User: A site built largely from strands offers greasy side chains alongside polar backbone groups, and a binder must cover the former without leaving the latter buried and unpaired. How does a nanobody manage that on the DUF424 family protein from Candidatus Aenigmatarchaeota archaeon?

Target: MRAQQPNPSDPKKFWCKVYQTKHEVVAAICDEDVLGRTLEDEKFKLTVNRSFYGGLLIGERVALKIMQKVTIGNLMGEHIVEVALRGGFITRENLIFIDGVPHAQFAKLNQR

Starting nanobody: EVQLVESGGGLVQAGGSLRLSCVASGITVGYLLLAWYRQPPGNERDWVATILLGSTGYADSVKGRFTVSRDNAKNTLYLQMNSLEPEDTATYYCWDNLHRIWGQGTLVTVSS

Structure prediction before any mutation:
């Protein structure tokens, strides 16, 4: 059975889990359809772990607000990475690709 | 300030084992893409291993012999090196991809 044609106006959703550590607030955010996938290329075999990313399902506006508030972002997926690029949280130099899926991390300035 | 400090290098006979440590300060290792590189004498730095969350990747030349891991409580990245060969002789560096920071390196010499 062929998947239904996607609706172009459907908002993209993201899985997000926030961690408070002794020194950092970390947001783990991934595209909705990336959670639980195993990504594999010559350098990596990575499962996009539900234990790390599998929190609340949020929209782009909430994802941007969370990225503004946290000290570290850990991002997995084409769509969340594009949101972070547009929001100025990362640059293309921050990207790595695992099985064609972009991953990026950002940190706020290290004067903390 | 963010710092990485490697240790555990030394002289070892072929077939032996060493465990390298990379102690981090100013960051939390558990959420970052961290890597080990090595620089053989007179050569460029070569990728050895990467850890991202619970997933690891290895260069073909070290697969099955080296294991990267971390201890979040000690904020430390490890490289367990078994079945060492003279070709493993190099200065080993840890790398923090997010902050683009190298450690000072630790020399490993493997004699026949």

Reply: Every structure and outcome here is predicted, with no binding measurements involved. Numbering runs sequentially along each chain, not by an antibody scheme. Each trial edits the parent, meaning the best nanobody so far.

User: Does Thr50Pro with Leu98Asn disrupt association with the target?

Reply: Yes, association is predicted to suffer. In the parent, CDR2 Thr50 rests against target Phe44, and CDR3 Leu98 against target Gln105, Phe106 and Ala107. The variant cannot be placed reliably, so its contacts are unknown. Proline could distort the backbone and asparagine sacrifices nonpolar surface, but neither edit is isolated.

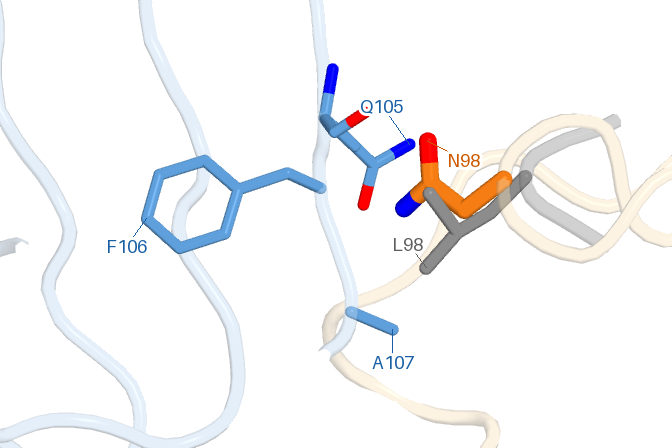
Leu98Asn beside target Gln105, Phe106 and Ala107, with the old side chain gray, the new one orange and target residues blue. Dashes in these pictures mark polar contacts in a single prediction; a bond that most other predictions lack is treated as absent in the text.

User: Tell me whether Thr28Arg with Tyr31Leu gains or loses affinity.

Reply: It loses predicted affinity. In CDR1, Thr28 only grazes the target, whereas Tyr31 nestles among target Tyr19, Thr21, Val26 and Phe52. No dependable arrangement emerges for the variant, and either edit could be responsible.

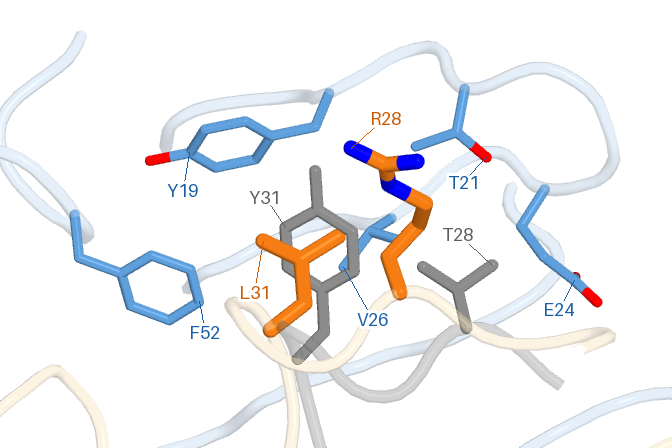
Tyr31Leu and Thr28Arg near target Tyr19, Thr21, Glu24, Val26 and Phe52.

User: Is Tyr58Trp with Leu98Gln expected to bind less well than the parent?

Reply: Yes, weaker binding is predicted. CDR2 Tyr58, which brushes target Lys43, grows bulkier, while the well-packed Leu98 turns polar. The resulting complex is too uncertain to show which matters.

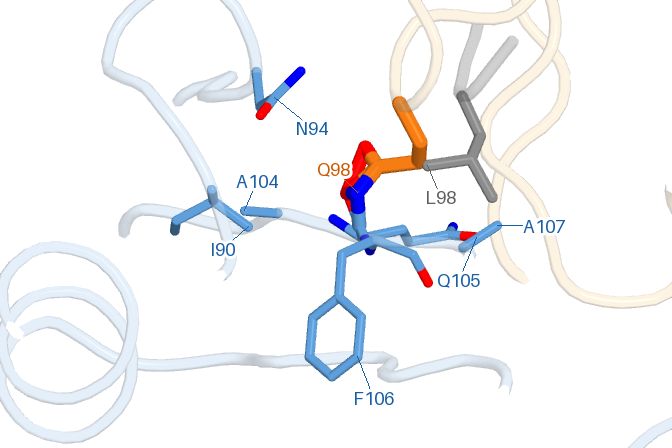
Leu98Gln near target Asn94, Gln105, Phe106 and Ala107.

User: Does Leu32Ser with Ser55Tyr reduce affinity?

Reply: Yes, it reduces computed affinity. CDR1 Leu32 lightly touches target Ile72 and Gln105, and CDR2 Ser55 lies against target Leu46. Tyrosine might crowd that strand, but with paired edits and no trustworthy placement, this is conjecture.

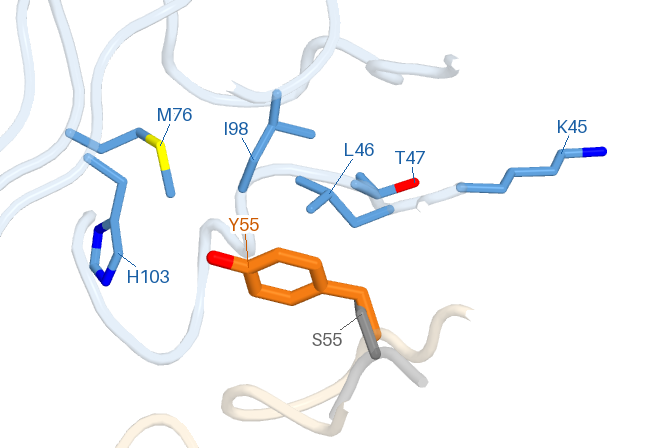
Ser55Tyr near target Lys45, Leu46 and Thr47.

User: Does Leu52Ser disrupt association?

Reply: Yes, modelled association is disrupted. CDR2 Leu52 leans on target His103 in the parent. The new contacts are unresolved, but small, polar serine probably covers that ring poorly.

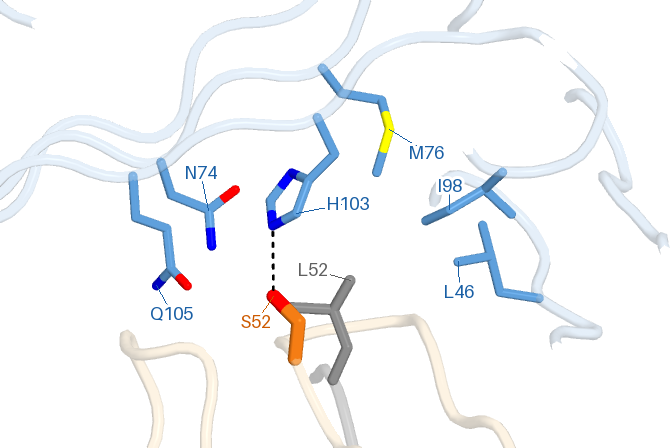
Leu52Ser near target Leu46, Met76, Ile98 and His103.

User: Does Leu52Lys gain or lose affinity?

Reply: It is predicted to lose affinity, again without a reliable binding geometry. Lysine offers length but brings a charge to where leucine meets target His103. Together with the serine result, this suggests a preference for a nonpolar side chain.

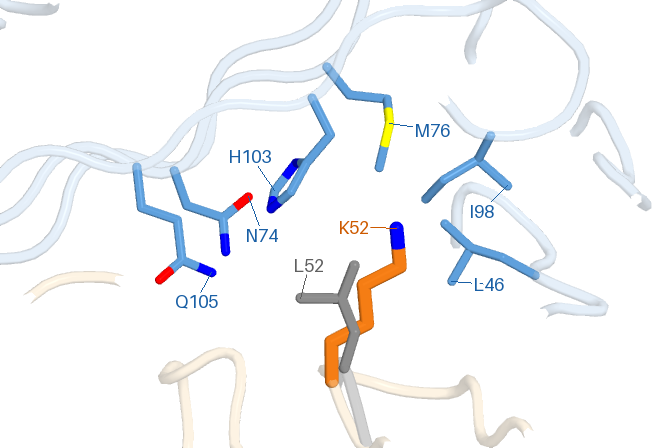
Leu52Lys laid onto the parent's pose, near target Leu46, Met76, Ile98 and His103.

User: Should Leu32Ser with Arg100His bind less well than the parent?

Reply: Yes, weaker binding is predicted, so the starting design remains the parent. Leu32 is peripheral, and CDR3 Arg100 only skims target Glu93. These faint contacts do not explain the loss, and the variant's own are uncertain.

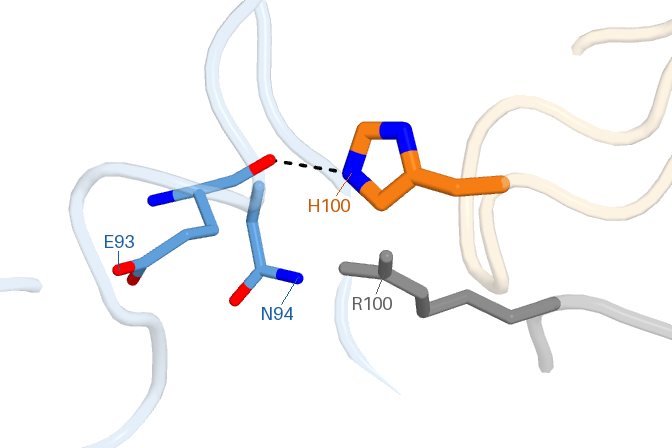
Arg100His near target Glu93 and Asn94.

User: Does Leu98Ala reduce affinity?

Reply: No, it raises predicted affinity greatly and is carried forward. Ala98 keeps contact with target Gln105 and trades packing on Phe106 and Ala107 for a backbone-to-backbone hydrogen bond with Ala107. Binder Arg100 gains a hydrogen bond to target Asn94, while binder Tyr31 loses its backbone bond to target Gln105. The smaller side chain plausibly lets the main chains meet, which the larger asparagine and glutamine may not allow.

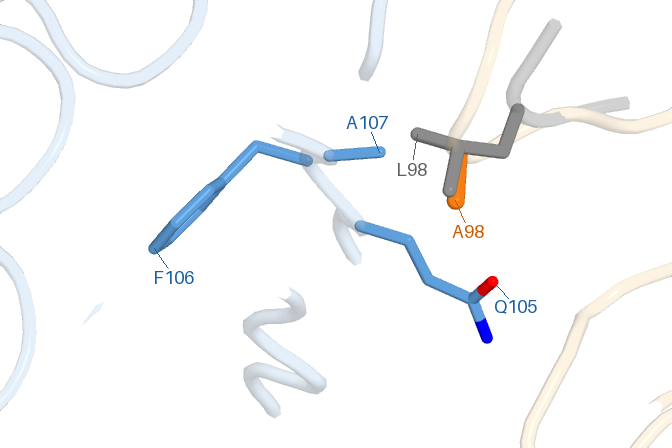
Leu98Ala beside target Gln105, Phe106 and Ala107.

User: Does Leu33Thr with Leu53Val disrupt association?

Reply: No, predicted association is promoted, and both edits join the parent. In CDR1, Thr33 gives up leucine's contact with target Ile96 to touch and hydrogen-bond target His103, retaining its backbone bond to Gln105. CDR2 Val53 keeps target Phe52 but releases target Tyr53, and binder Leu52 gains target Phe44 and Ile98. Threonine's hydroxyl suits a histidine neighbour, though the credit cannot be divided between the edits.

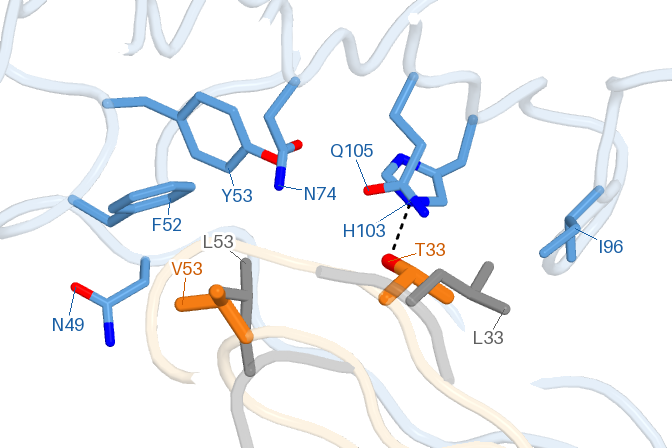
Leu33Thr and Leu53Val near target Phe52, Tyr53, Ile96, His103 and Gln105.

User: Tell me whether Tyr31Phe gains or loses affinity.

Reply: Neither; computed affinity is about the same, and tyrosine stays. Phenylalanine fills the same patch and regains the backbone bond to target Gln105, while binder Leu52 shifts from target Leu46 and Ile98 to His103. The tyrosine hydroxyl appears dispensable.

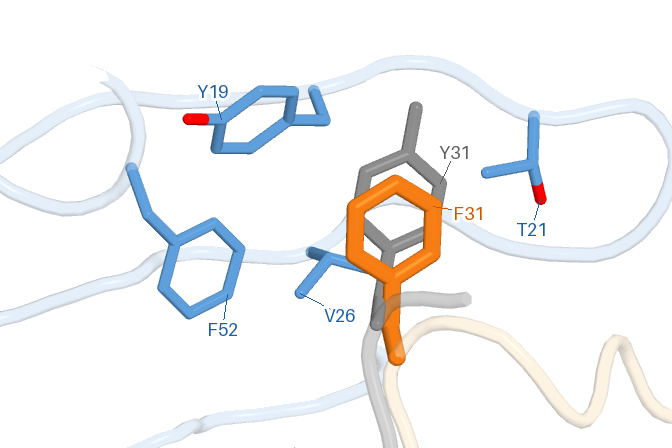
Tyr31Phe among target Tyr19, Thr21, Val26 and Phe52.

User: Is Thr56Asp expected to bind less well than the parent?

Reply: No, comparable binding is expected, and the parent stands. CDR2 Thr56 grazes target Lys43, Phe44 and Lys45. Aspartate grazes only the first two and forms no salt bridge, so a nearby lysine does not guarantee a benefit.

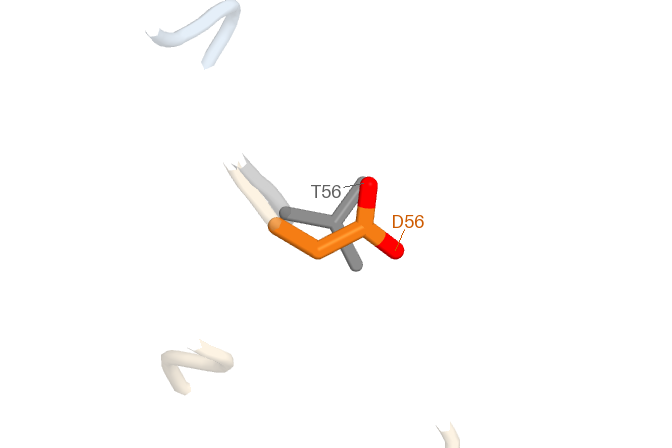
Thr56Asp, with no target residue close enough to be drawn.

User: Does Ser55Gly reduce affinity?

Reply: No, predicted affinity rises sharply, and Gly55 enters the parent. Serine's hydrogen bond to the target Lys45 backbone and its packing against Leu46 disappear. In exchange, binder Gly54 and Thr56 pair backbone to backbone with target Thr47 and Lys45, respectively, and binder Leu52 moves from target Leu46 to His103. Glycine's small size and flexibility probably let CDR2 align with the target strand.

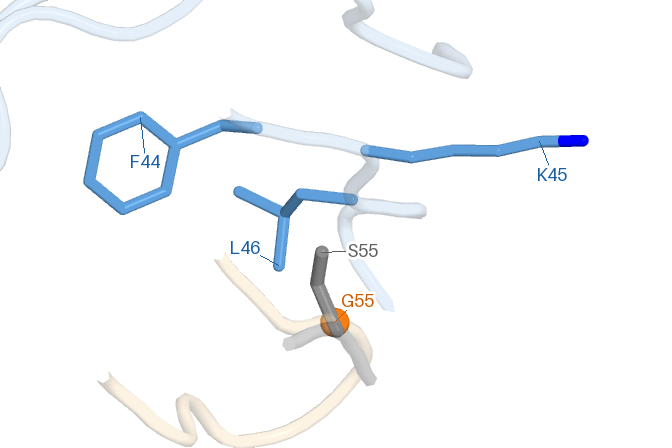
Ser55Gly beside target Phe44, Lys45 and Leu46.

User: Does Leu32Arg disrupt association?

Reply: No, modelled association is essentially unaffected, so leucine stays. Arginine preserves the packing against target Ile72 and adds a salt bridge to Glu24, while binder Thr28 gains hydrogen bonds to target Thr21 and Glu24. The cost of stripping water from these groups may cancel the benefit.

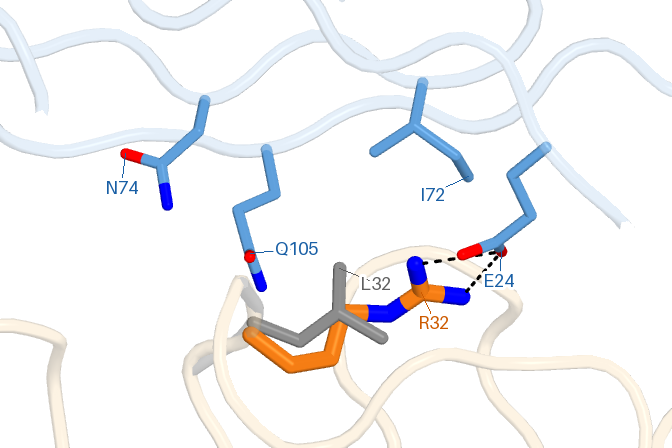
Leu32Arg near target Glu24, Ile72, Asn74 and Gln105.

User: Does Thr56Trp gain or lose affinity?

Reply: Neither; predicted affinity holds level, and the edit is dropped. Tryptophan keeps the backbone bond to target Lys45 and also lies against that residue. Since aspartate makes little difference too, the side chain here seems secondary.

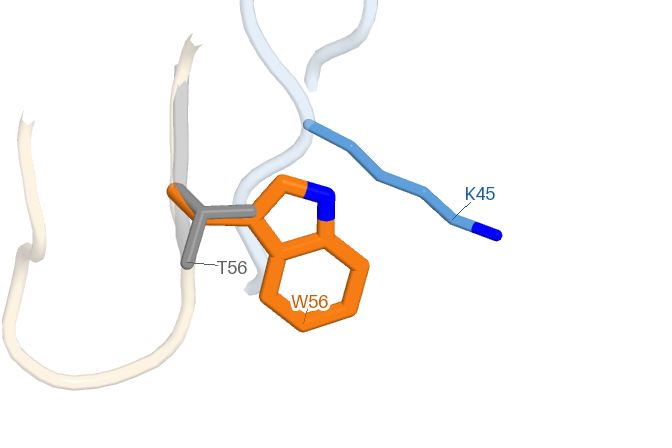
Thr56Trp beside target Lys45.

User: Should Val53His with Arg100Tyr bind less well than the parent?

Reply: No, similar binding is expected, and neither edit is kept. His53 retains target Phe52 and adds packing and a hydrogen bond with Asn49. Tyr100 hydrogen-bonds target Asn94, which arginine only brushes in this parent, and binder Ala98 picks up target Phe106. The contacts do not explain why these additions bring no gain.

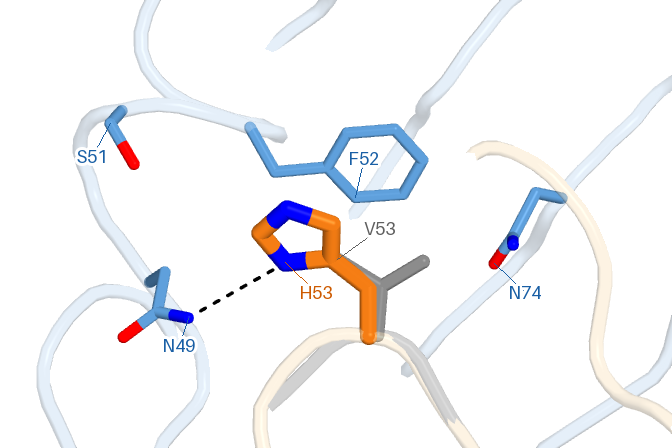
Val53His near target Asn49, Ser51, Phe52 and Asn74.

User: Does Tyr31Lys reduce affinity?

Reply: No, it leaves computed affinity roughly as is, and the parent is unchanged. Lysine loses target Val26 but keeps Tyr19, Thr21, Phe52 and the backbone bond to Asn74. Its hydrocarbon stem apparently substitutes for the ring, so the earlier loss involving Tyr31Leu cannot simply be blamed on missing aromaticity.

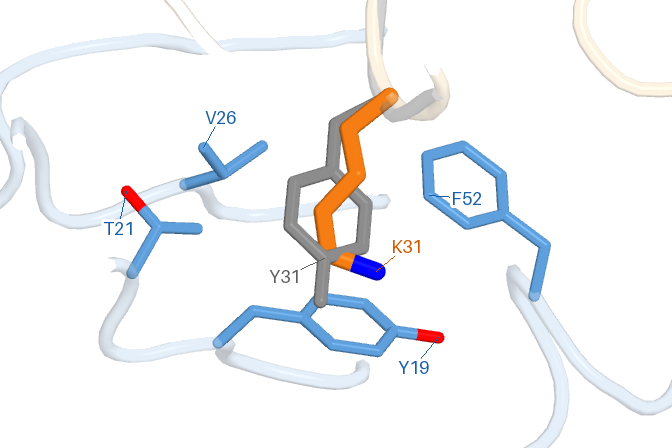
Tyr31Lys among target Tyr19, Thr21, Val26 and Phe52.

User: Does Gly55Val disrupt association?

Reply: Yes, predicted association is severely disrupted, so glycine stays. Valine presses against target Phe44, Lys45 and Leu46, and binder Tyr31 regains its bond to target Gln105. However, the backbone pairing with target Thr47 and Lys45 vanishes, as does binder Asp60's salt bridge to target Lys43. As with serine, a side chain here seems to hold the strands apart.

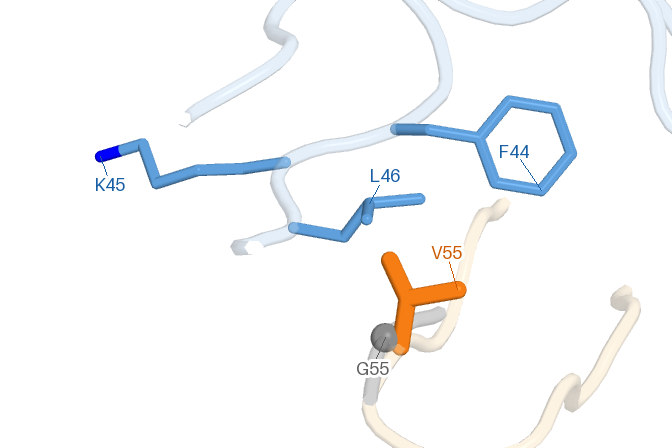
Gly55Val beside target Phe44, Lys45 and Leu46.

User: Tell me whether Val53Leu with Gly54Leu gains or loses affinity.

Reply: It loses a great deal of predicted affinity, and neither edit is kept. Leu53 still meets target Phe52. Leu54 reaches target Val48, Asn49, Phe52 and Tyr53 but forfeits the backbone bond to Thr47. Binder Tyr31 switches its backbone bond from target Asn74 to Gln105, and binder Asp60 approaches the like-charged target Glu42. Losing glycine is the likelier cause, since earlier parents accommodate Leu53, but it is not tested alone.

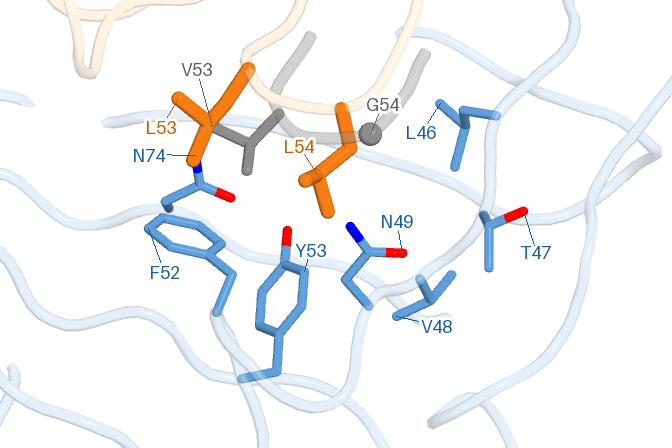
Gly54Leu and Val53Leu near target Thr47, Val48, Asn49, Phe52 and Tyr53.

User: Which design is best overall?

Reply: The one carrying Leu33Thr, Leu53Val, Ser55Gly and Leu98Ala. It is predicted to bind far better than the start, with a confidently modelled interface.

Final nanobody: EVQLVESGGGLVQAGGSLRLSCVASGITVGYLTLAWYRQPPGNERDWVATILVGGTGYADSVKGRFTVSRDNAKNTLYLQMNSLEPEDTATYYCWDNAHRIWGQGTLVTVSS

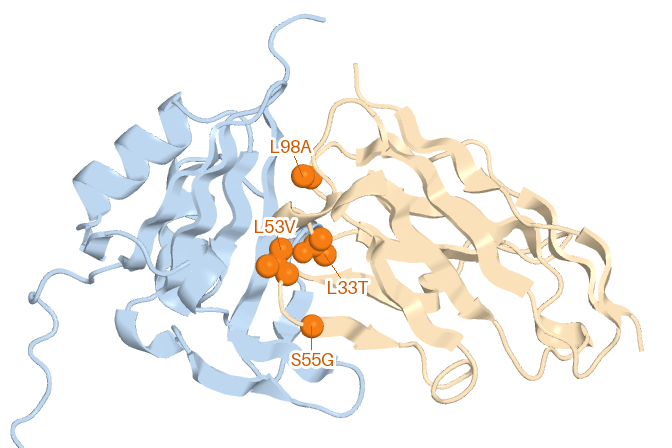
The final complex, with the target pale blue, the binder pale orange and side chains differing from the start as orange spheres.

User: What does this target want from a binder?

Reply: The predictions favor close backbone pairing: binder Gly54, Thr56 and Tyr58 with target Thr47, Lys45 and Lys43, and binder Ala98 with target Ala107. That points to glycine at binder position 55, probably also at 54, and alanine at 98.

Around this pairing, they favor nonpolar Leu52 against target Phe44 and His103, and the combination of Thr33 bonding target His103 with Val53 touching target Phe52. Binder position 31 covers the patch around target Tyr19 about equally well with tyrosine, phenylalanine or lysine. Framework Trp47 and Asp60 meet target Lys43 through packing and charge, respectively.

They argue against serine or lysine at binder position 52, and against bulk that gains packing at the expense of backbone hydrogen bonds. Extra side-chain contacts at positions 32, 53, 56 and 100 bring no clear predicted gain.